The target is a DUF465 domain-containing protein from Alphaproteobacteria.

Target sequence: MTNEKFKKDVIELYEKLERDKELYKEFLEDEDKFLEARGFIPSEVKGLVNNIIDTRKNILKEVLEEQSAKLEKNN

Starting binder sequence: MSLEEEVEEFVRKHPHLSEEEFIRKFLQKQANSVIREAFLSSGYSGFREEALRIFREKADLVERVVKRERARQ

Predicted structure:
Amino acid sequence: MTNEKFKKDVIELYEKLERDKELYKEFLEDEDKFLEARGFIPSEVKGLVNNIIDTRKNILKEVLEEQSAKLEKNN
Amino acid sequence: MSLEEEVEEFVRKHPHLSEEEFIRKFLQKQANSVIREAFLSSGYSGFREEALRIFREKADLVERVVKRERARQ
């Protein structure tokens, strides 16, 4: 239950940062202060959120490249 | 409205877009929901693999629906 709330809180933060570039810039200016102000423990969260954002970009790119390669090949 | 129904409707309204454009559009629309679903179900340690699985499933679905709708026209 506490772990479930933590996951939900983290994913909601990710979604806010992904949707709002100005908020994301504020986060990057001082990640620890940003996170503490919102009730997070920075050491638990700051690398996690950045990795989720990067992973989203990399996965989407990877799948679209796979789709394009599939369309180019004769099978 | 399901993803399949959304894709069908959009294809009918935009008959000139390429299959690749449809897949890109709908994967981008679905991206945050896929990340959310994957992370909540698998936690951080497994979410990349789960998100990949779901994204690939959705790409295949969009491809099938686009090809089906174009065959009807």
């Amino acid at each position: 239950m506490t772990n479930e709330k933590f996951k939900k809180d983290v994913i909601e933060l990710y979604e806010k940062l992904e949707r709002d570039k100005e908020l994301y810039k504020e986060f990057l200016e001082d990640e620890d202060k940003f996170l503490e102000a919102r009730g997070f423990i920075p050491s638990e969260v700051k690398g996690l959120v950045n990795n989720i954002i990067d992973t989203r970009k990399n996965i989407l790119k990877e799948v679209l490249e796979e789709q394009s390669a599939k369309l180019e090949k004769n099978n | 409205m399901s993803l399949e129904e959304e894709v069908e409707e959009f294809v009918r309204k935009h008959p000139h877009l390429s299959e690749e454009e449809f897949i890109r559009k709908f994967l981008q629309k679905q991206a945050n929901s896929v990340i959310r679903e994957a992370f909540l179900s698998s936690g951080y340690s497994g979410f990349r693999e789960e998100a990949l699985r779901i994204f690939r499933e959705k790409a295949d679905l969009v491809e099938r629906v686009v090809k089906r709708e174009r065959a009807r026209q």

All structures and binding outcomes here are computed predictions, so experiments might show something different.

## Design 1

Q: Would leucine in place of the binder's Gln28, arginine in place of Asp60 and glutamine in place of Glu63 strengthen its grip?

A: No, predicted binding stays roughly where it was. Binder Asp60 and Glu63 both form salt bridges with target Lys70, which their replacements give up, while position 28 only grazes the target either way. These bridges seem dispensable, though the mutations could offset one another. The starting binder remains the running best.

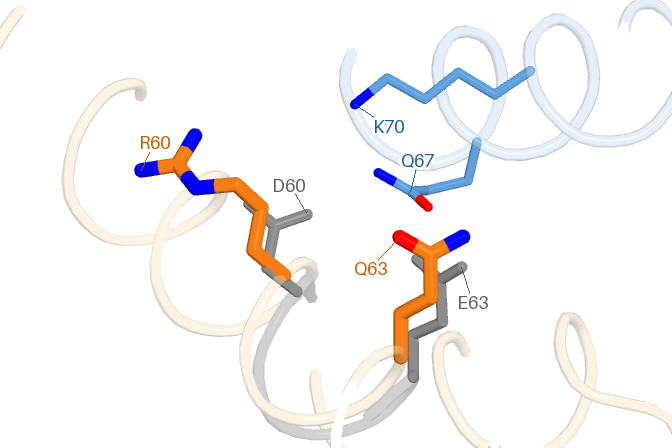
Glutamine in place of Glu63 and arginine in place of Asp60 near target Gln67 and Lys70, with old side chains gray, new ones orange and target residues blue. Dashes in these pictures mark polar contacts in a single prediction; the text follows the consensus of the predictions, so the two can differ.

## Design 2

Q: What's the binding outcome of valine in place of the binder's Leu27, phenylalanine in place of Ala31 and proline in place of Asn32?

A: A large predicted reduction. The shorter valine loses most of leucine's hydrophobic contact with target Leu60 and Leu64. Proline forfeits hydrogen bonds to target Tyr14, Glu18 and Arg56 and may distort the binder's second helix. Phenylalanine gains contact with target Arg56 and Leu60, but the individual effects cannot be separated.

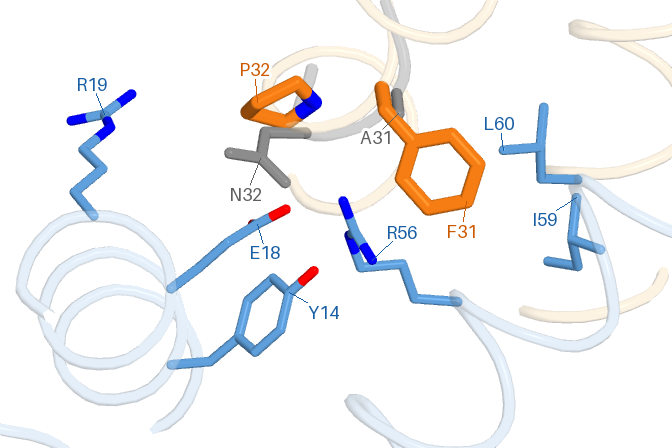
Proline in place of Asn32 and phenylalanine in place of Ala31, near target Tyr14, Glu18, Arg56 and Leu60.

## Design 3

Q: Does binding survive intact with tyrosine in place of the binder's Leu40?

A: No, it is predicted to weaken. Leu40, in the second helix, rests against target Lys7 and Lys8 and makes a backbone hydrogen bond to Lys7. Tyrosine keeps only the packing against Lys7, and binder Phe39 loses target Val10, suggesting that the larger ring fits less well.

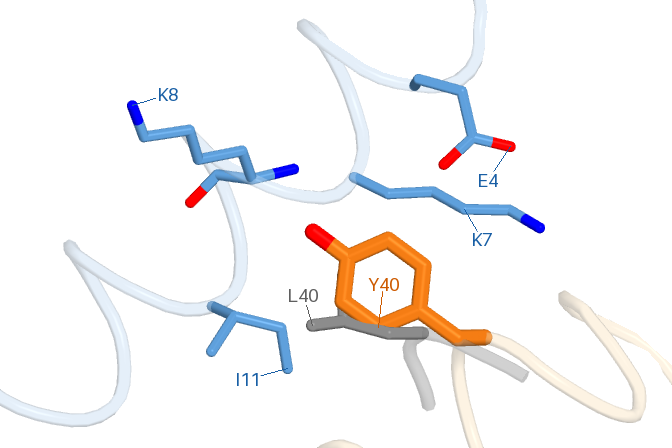
Tyrosine in place of Leu40, near target Lys7, Lys8 and Ile11.

## Design 4

Q: With methionine in place of the binder's Glu20, would you call the result a stronger or weaker binder?

A: Stronger, by prediction. Glu20, in the second helix, hydrogen-bonds to target Ser68, whereas methionine lies against target Gln67, Ser68 and Leu71. A flexible nonpolar chain probably covers this patch better, outweighing some contacts lost elsewhere. This design becomes the running best, carrying Met20 forward.

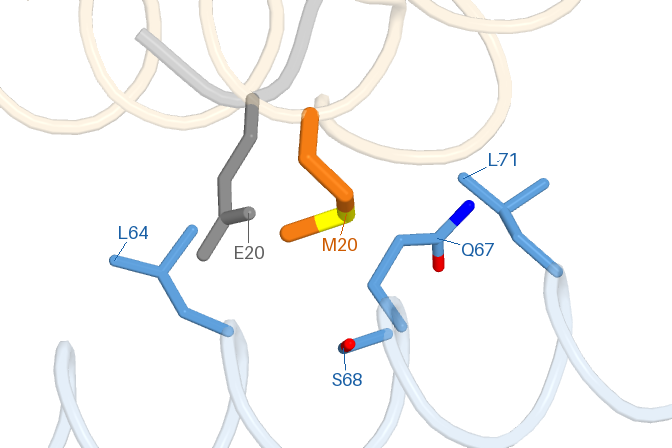
Methionine in place of Glu20, near target Leu64, Gln67, Ser68 and Leu71.

## Design 5

Q: Would serine in place of the binder's Ala31, isoleucine in place of Asn32 and asparagine in place of Asp60 strengthen its grip?

A: Yes, predicted binding strengthens. Where alanine hardly reaches target Arg56, serine hydrogen-bonds to it and nestles against both it and target Leu60. Isoleucine trades a hydrogen bond to target Arg56 for packing against target Glu15, Glu18, Arg19 and Arg56, probably along their carbon stems. At binder position 60, the salt bridge to target Lys70 becomes a hydrogen bond. No mutation earns sole credit, and all three enter the running best.

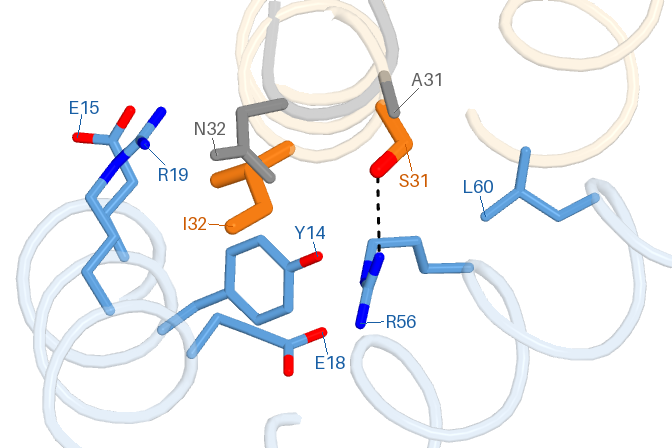
Isoleucine in place of Asn32 and serine in place of Ala31, near target Glu15, Glu18, Arg19, Arg56 and Leu60.

## Design 6

Q: What's the binding outcome of threonine in place of the binder's Ser31?

A: A large reduction in predicted binding. Threonine still touches target Arg56 but loses the hydrogen bond to it and the contact with target Leu60. Binder Ile32 also parts from that arginine. The extra methyl group may keep the hydroxyl from lining up in a tight space.

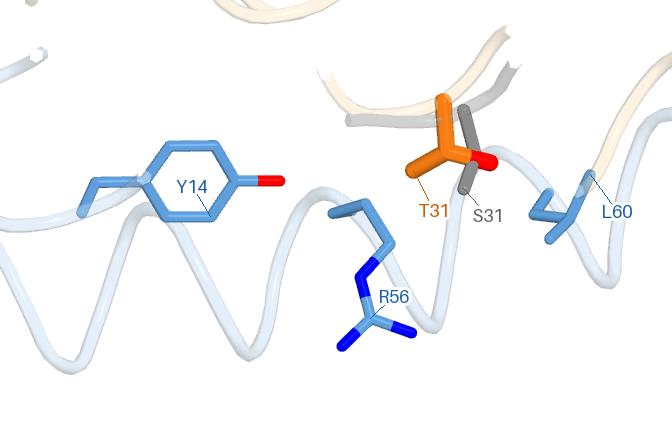
Threonine in place of Ser31, near target Tyr14, Arg56 and Leu60.

## Design 7

Q: Does binding survive intact with aspartate in place of the binder's Glu19, threonine in place of Ser31 and arginine in place of Phe55?

A: No, modelled binding weakens sharply. Threonine again loses the hydrogen bond to target Arg56, and the shorter aspartate scarcely reaches target Leu71. Arginine keeps phenylalanine's contacts with target Ile59, Leu60 and Val63, but brings charge to a hydrophobic patch. Since threonine alone is so costly, the harm from the others is uncertain.

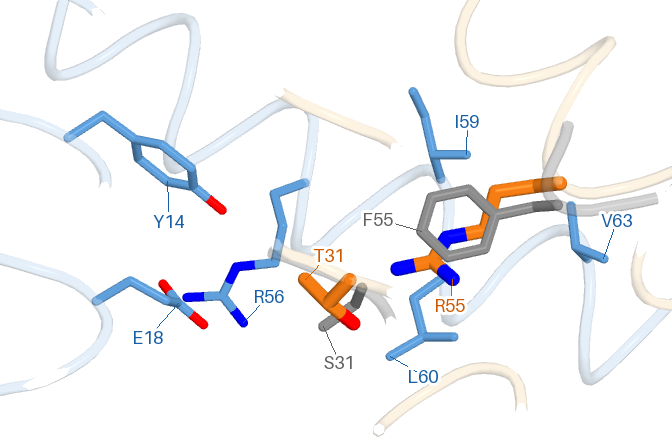
Arginine in place of Phe55 and threonine in place of Ser31, near target Arg56, Ile59, Leu60 and Val63.

## Design 8

Q: With leucine in place of the binder's Ile32, phenylalanine in place of Tyr44 and alanine in place of Leu52, is the binder stronger or weaker?

A: Weaker, as modelled. Leucine gains target Tyr14 but loses Glu15 and Arg19. Phenylalanine, in the binder's loop, lacks the hydroxyl to hydrogen-bond with target Asn51, and alanine, in the third helix, only brushes target Ile59. Any of these losses could contribute.

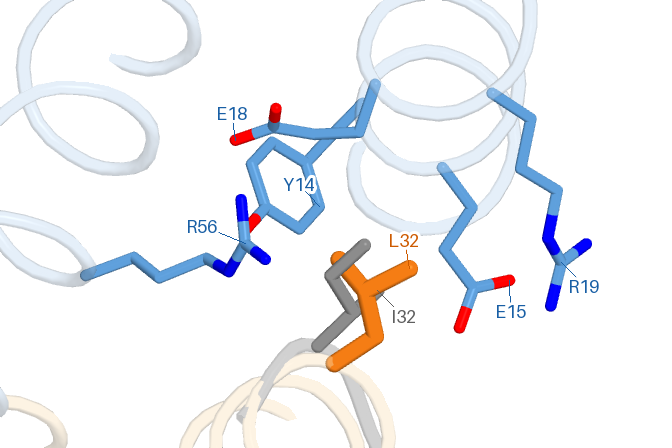
Leucine in place of Ile32, near target Tyr14, Glu15, Glu18, Arg19 and Arg56.

## Design 9

Q: Would alanine in place of the binder's Ser31, leucine in place of Ile32 and alanine in place of Leu52 strengthen its grip?

A: No, the predicted grip weakens. Binder Ala31 cannot make serine's hydrogen bond to target Arg56, and leucine exchanges that arginine for target Tyr14. Binder Ala52 still meets target Ile59 here, so the looser hold on the arginine is a plausible, unproven cause.

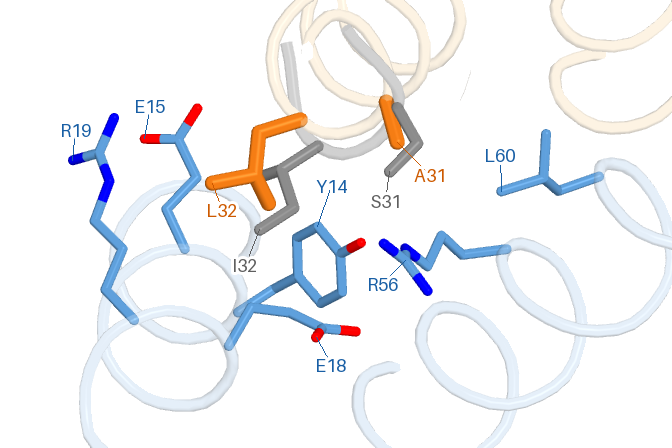
Leucine in place of Ile32 and alanine in place of Ser31, near target Tyr14, Arg56 and Leu60.

## Design 10

Q: What's the binding outcome of proline in place of the binder's Ile32?

A: A predicted reduction. Isoleucine's contacts with target Glu15, Glu18, Arg19 and Arg56 vanish, and proline finds no lasting partner. Lacking a backbone amide hydrogen, it may also unsettle the helix.

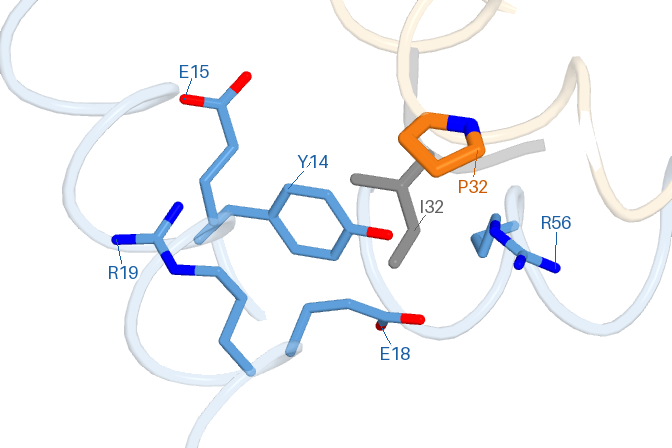
Proline in place of Ile32, near target Glu15, Glu18, Arg19 and Arg56.

## Design 11

Q: Does binding survive intact with lysine in place of the binder's Ile32?

A: No, it is predicted to weaken greatly. Lysine loses isoleucine's packing and makes no stable contact, even with target Glu15 or Glu18. Target Arg19 and Arg56 may repel it, and this patch of mixed charges seems better served by nonpolar packing.

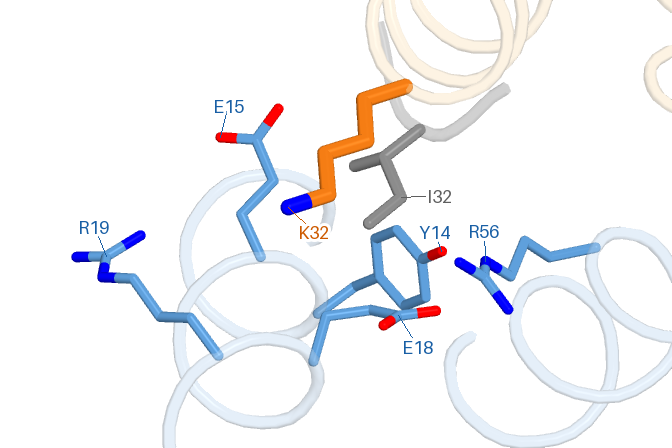
Lysine in place of Ile32, near target Glu15, Glu18, Arg19 and Arg56.

## Design 12

Q: With arginine in place of the binder's Met20, leucine in place of Ala51 and lysine in place of Arg56, is the binder stronger or weaker?

A: Much weaker, by prediction. Methionine's packing along target Leu64, Gln67, Ser68 and Leu71 gives way to a hydrogen bond with Ser68. Lysine keeps the salt bridge to target Glu66 but not Glu62, while leucine gains a closer contact with target Ile59. Losing methionine probably matters, though its share is not isolated.

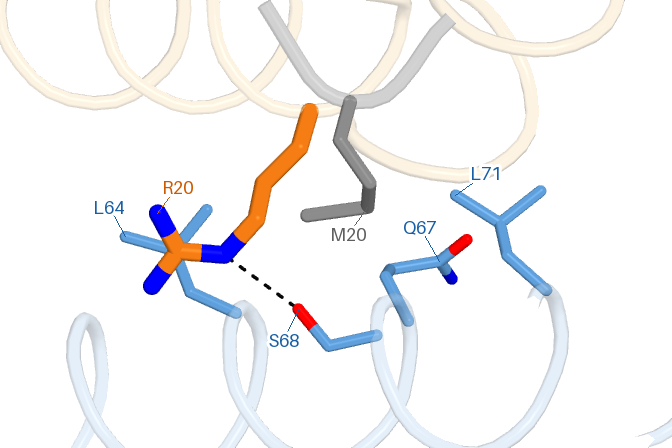
Arginine in place of Met20, near target Leu64, Gln67, Ser68 and Leu71.

## Design 13

Q: Would isoleucine in place of the binder's Gln28 and tryptophan in place of both Ile32 and Leu52 strengthen its grip?

A: No, the computed grip is far weaker. Binder Trp32 shifts toward target Ile11 and Tyr14, abandoning Glu18, Arg19 and Arg56. Binder Trp52 spreads from target Ile59 onto Glu62 and Val63, while binder Arg48 loses target Ile59 and Glu62. Position 28 stays marginal. The bulky rings may displace useful contacts.

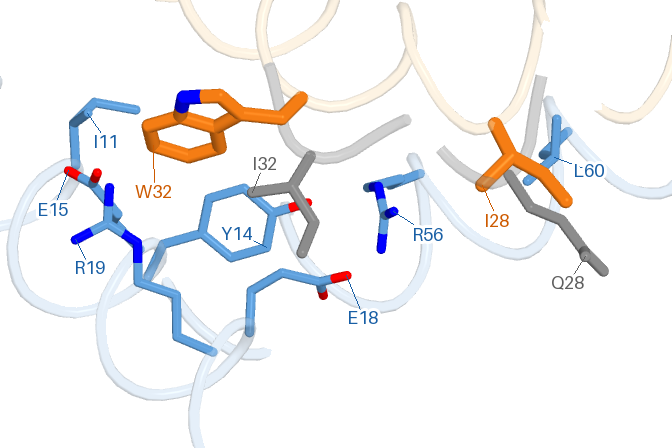
Tryptophan in place of Ile32 and isoleucine in place of Gln28, near target Ile11, Tyr14, Glu15 and Leu60.

## Design 14

Q: What's the binding outcome of glutamate in place of the binder's Gly43?

A: A large predicted reduction. This loop glycine only skims target Lys7, and the variant cannot be placed reliably on the target, so contacts offer no explanation. The loop may need a backbone shape that glycine adopts most easily.

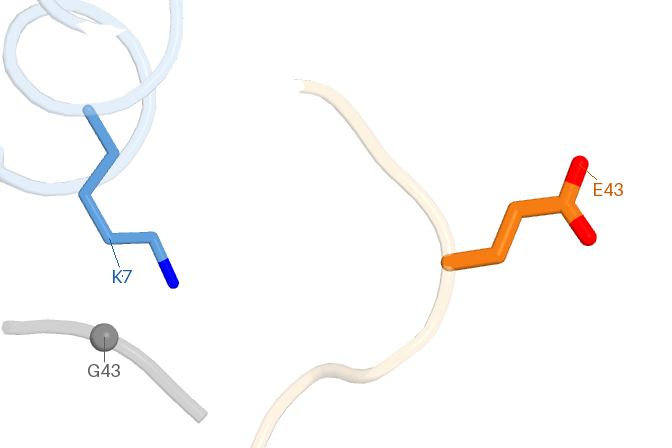
Glutamate in place of Gly43, overlaid on the running best's pose near target Lys7.

## Design 15

Q: Does binding survive intact with tyrosine in place of the binder's Ile35, valine in place of Arg36 and phenylalanine in place of Ala59?

A: No, predicted binding falls steeply, and the arrangement is too uncertain to assign new contacts. Beforehand, binder Ile35 meets target Tyr14 and Arg56, binder Arg36 touches target Ile11 and forms a salt bridge with Glu15, and binder Ala59 makes little contact. Crowding or the missing bridge could be responsible.

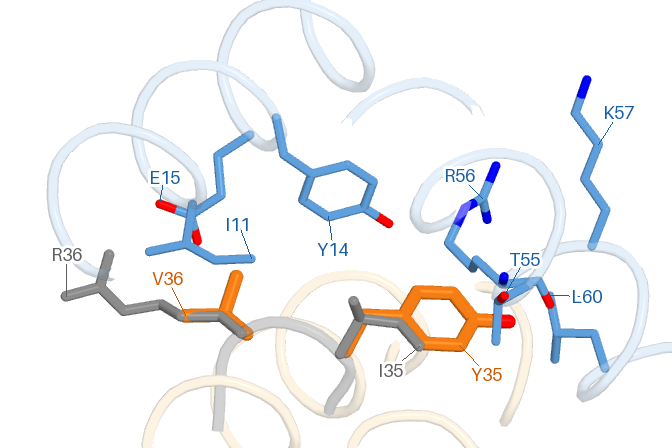
Tyrosine in place of Ile35 and valine in place of Arg36, overlaid on the running best's pose near target Ile11, Tyr14, Glu15 and Arg56.

## Design 16

Q: With histidine in place of the binder's Ser31, would you call the result stronger or weaker?

A: Far weaker, as modelled. Like threonine, histidine touches target Arg56 without hydrogen-bonding to it and loses target Leu60, while binder Ile32 slips off the arginine. The site appears to need a side chain that is small as well as polar.

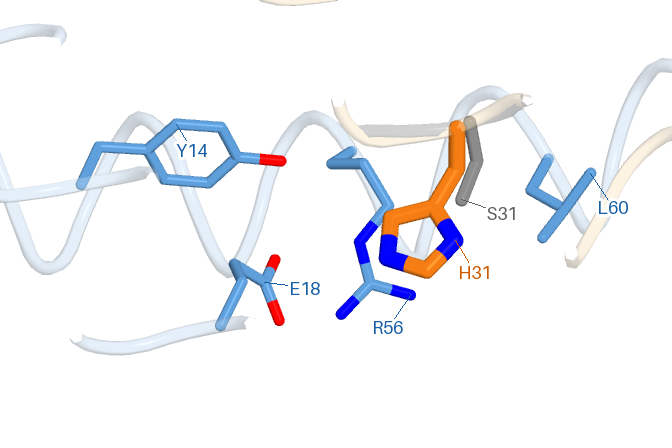
Histidine in place of Ser31, near target Tyr14, Glu18, Arg56 and Leu60.

## What the predictions favor

Design 5 is the overall best and is predicted to bind far better than the start. It carries Met20, Ser31, Ile32 and Asn60.

Final binder sequence: MSLEEEVEEFVRKHPHLSEMEFIRKFLQKQSISVIREAFLSSGYSGFREEALRIFREKANLVERVVKRERARQ

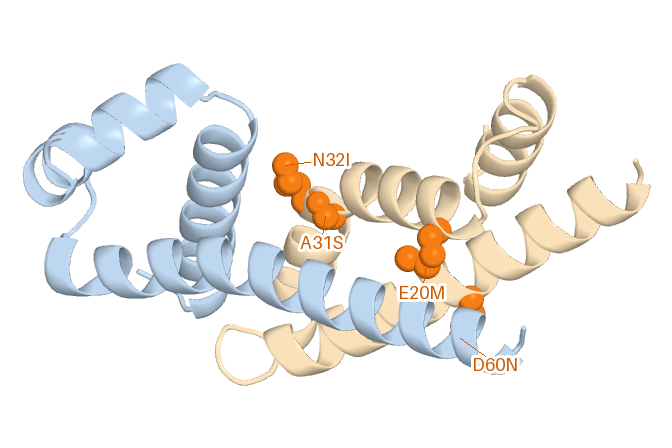
The final complex, with the target pale blue, the binder pale orange and side chains that differ from the start as orange spheres.

On the binder's second helix, the predictions favor nonpolar methionine at 20 against target Leu64 and Leu71, a small serine at 31 hydrogen-bonding to target Arg56, and isoleucine at 32 against the neighboring charged side chains. They also support keeping Leu40 and the loop's Gly43.

Binder Ile35, Phe39, Tyr44, Phe47, Leu52 and Phe55 supply further hydrophobic packing, and binder Arg36, Arg48 and Arg56 pair with target glutamates, though none is tested alone. Salt bridges to target Lys70 appear less important.

The predictions argue against threonine or histidine at 31, proline or lysine at 32, tyrosine at 40, glutamate at 43 and, less certainly, charged side chains at 20.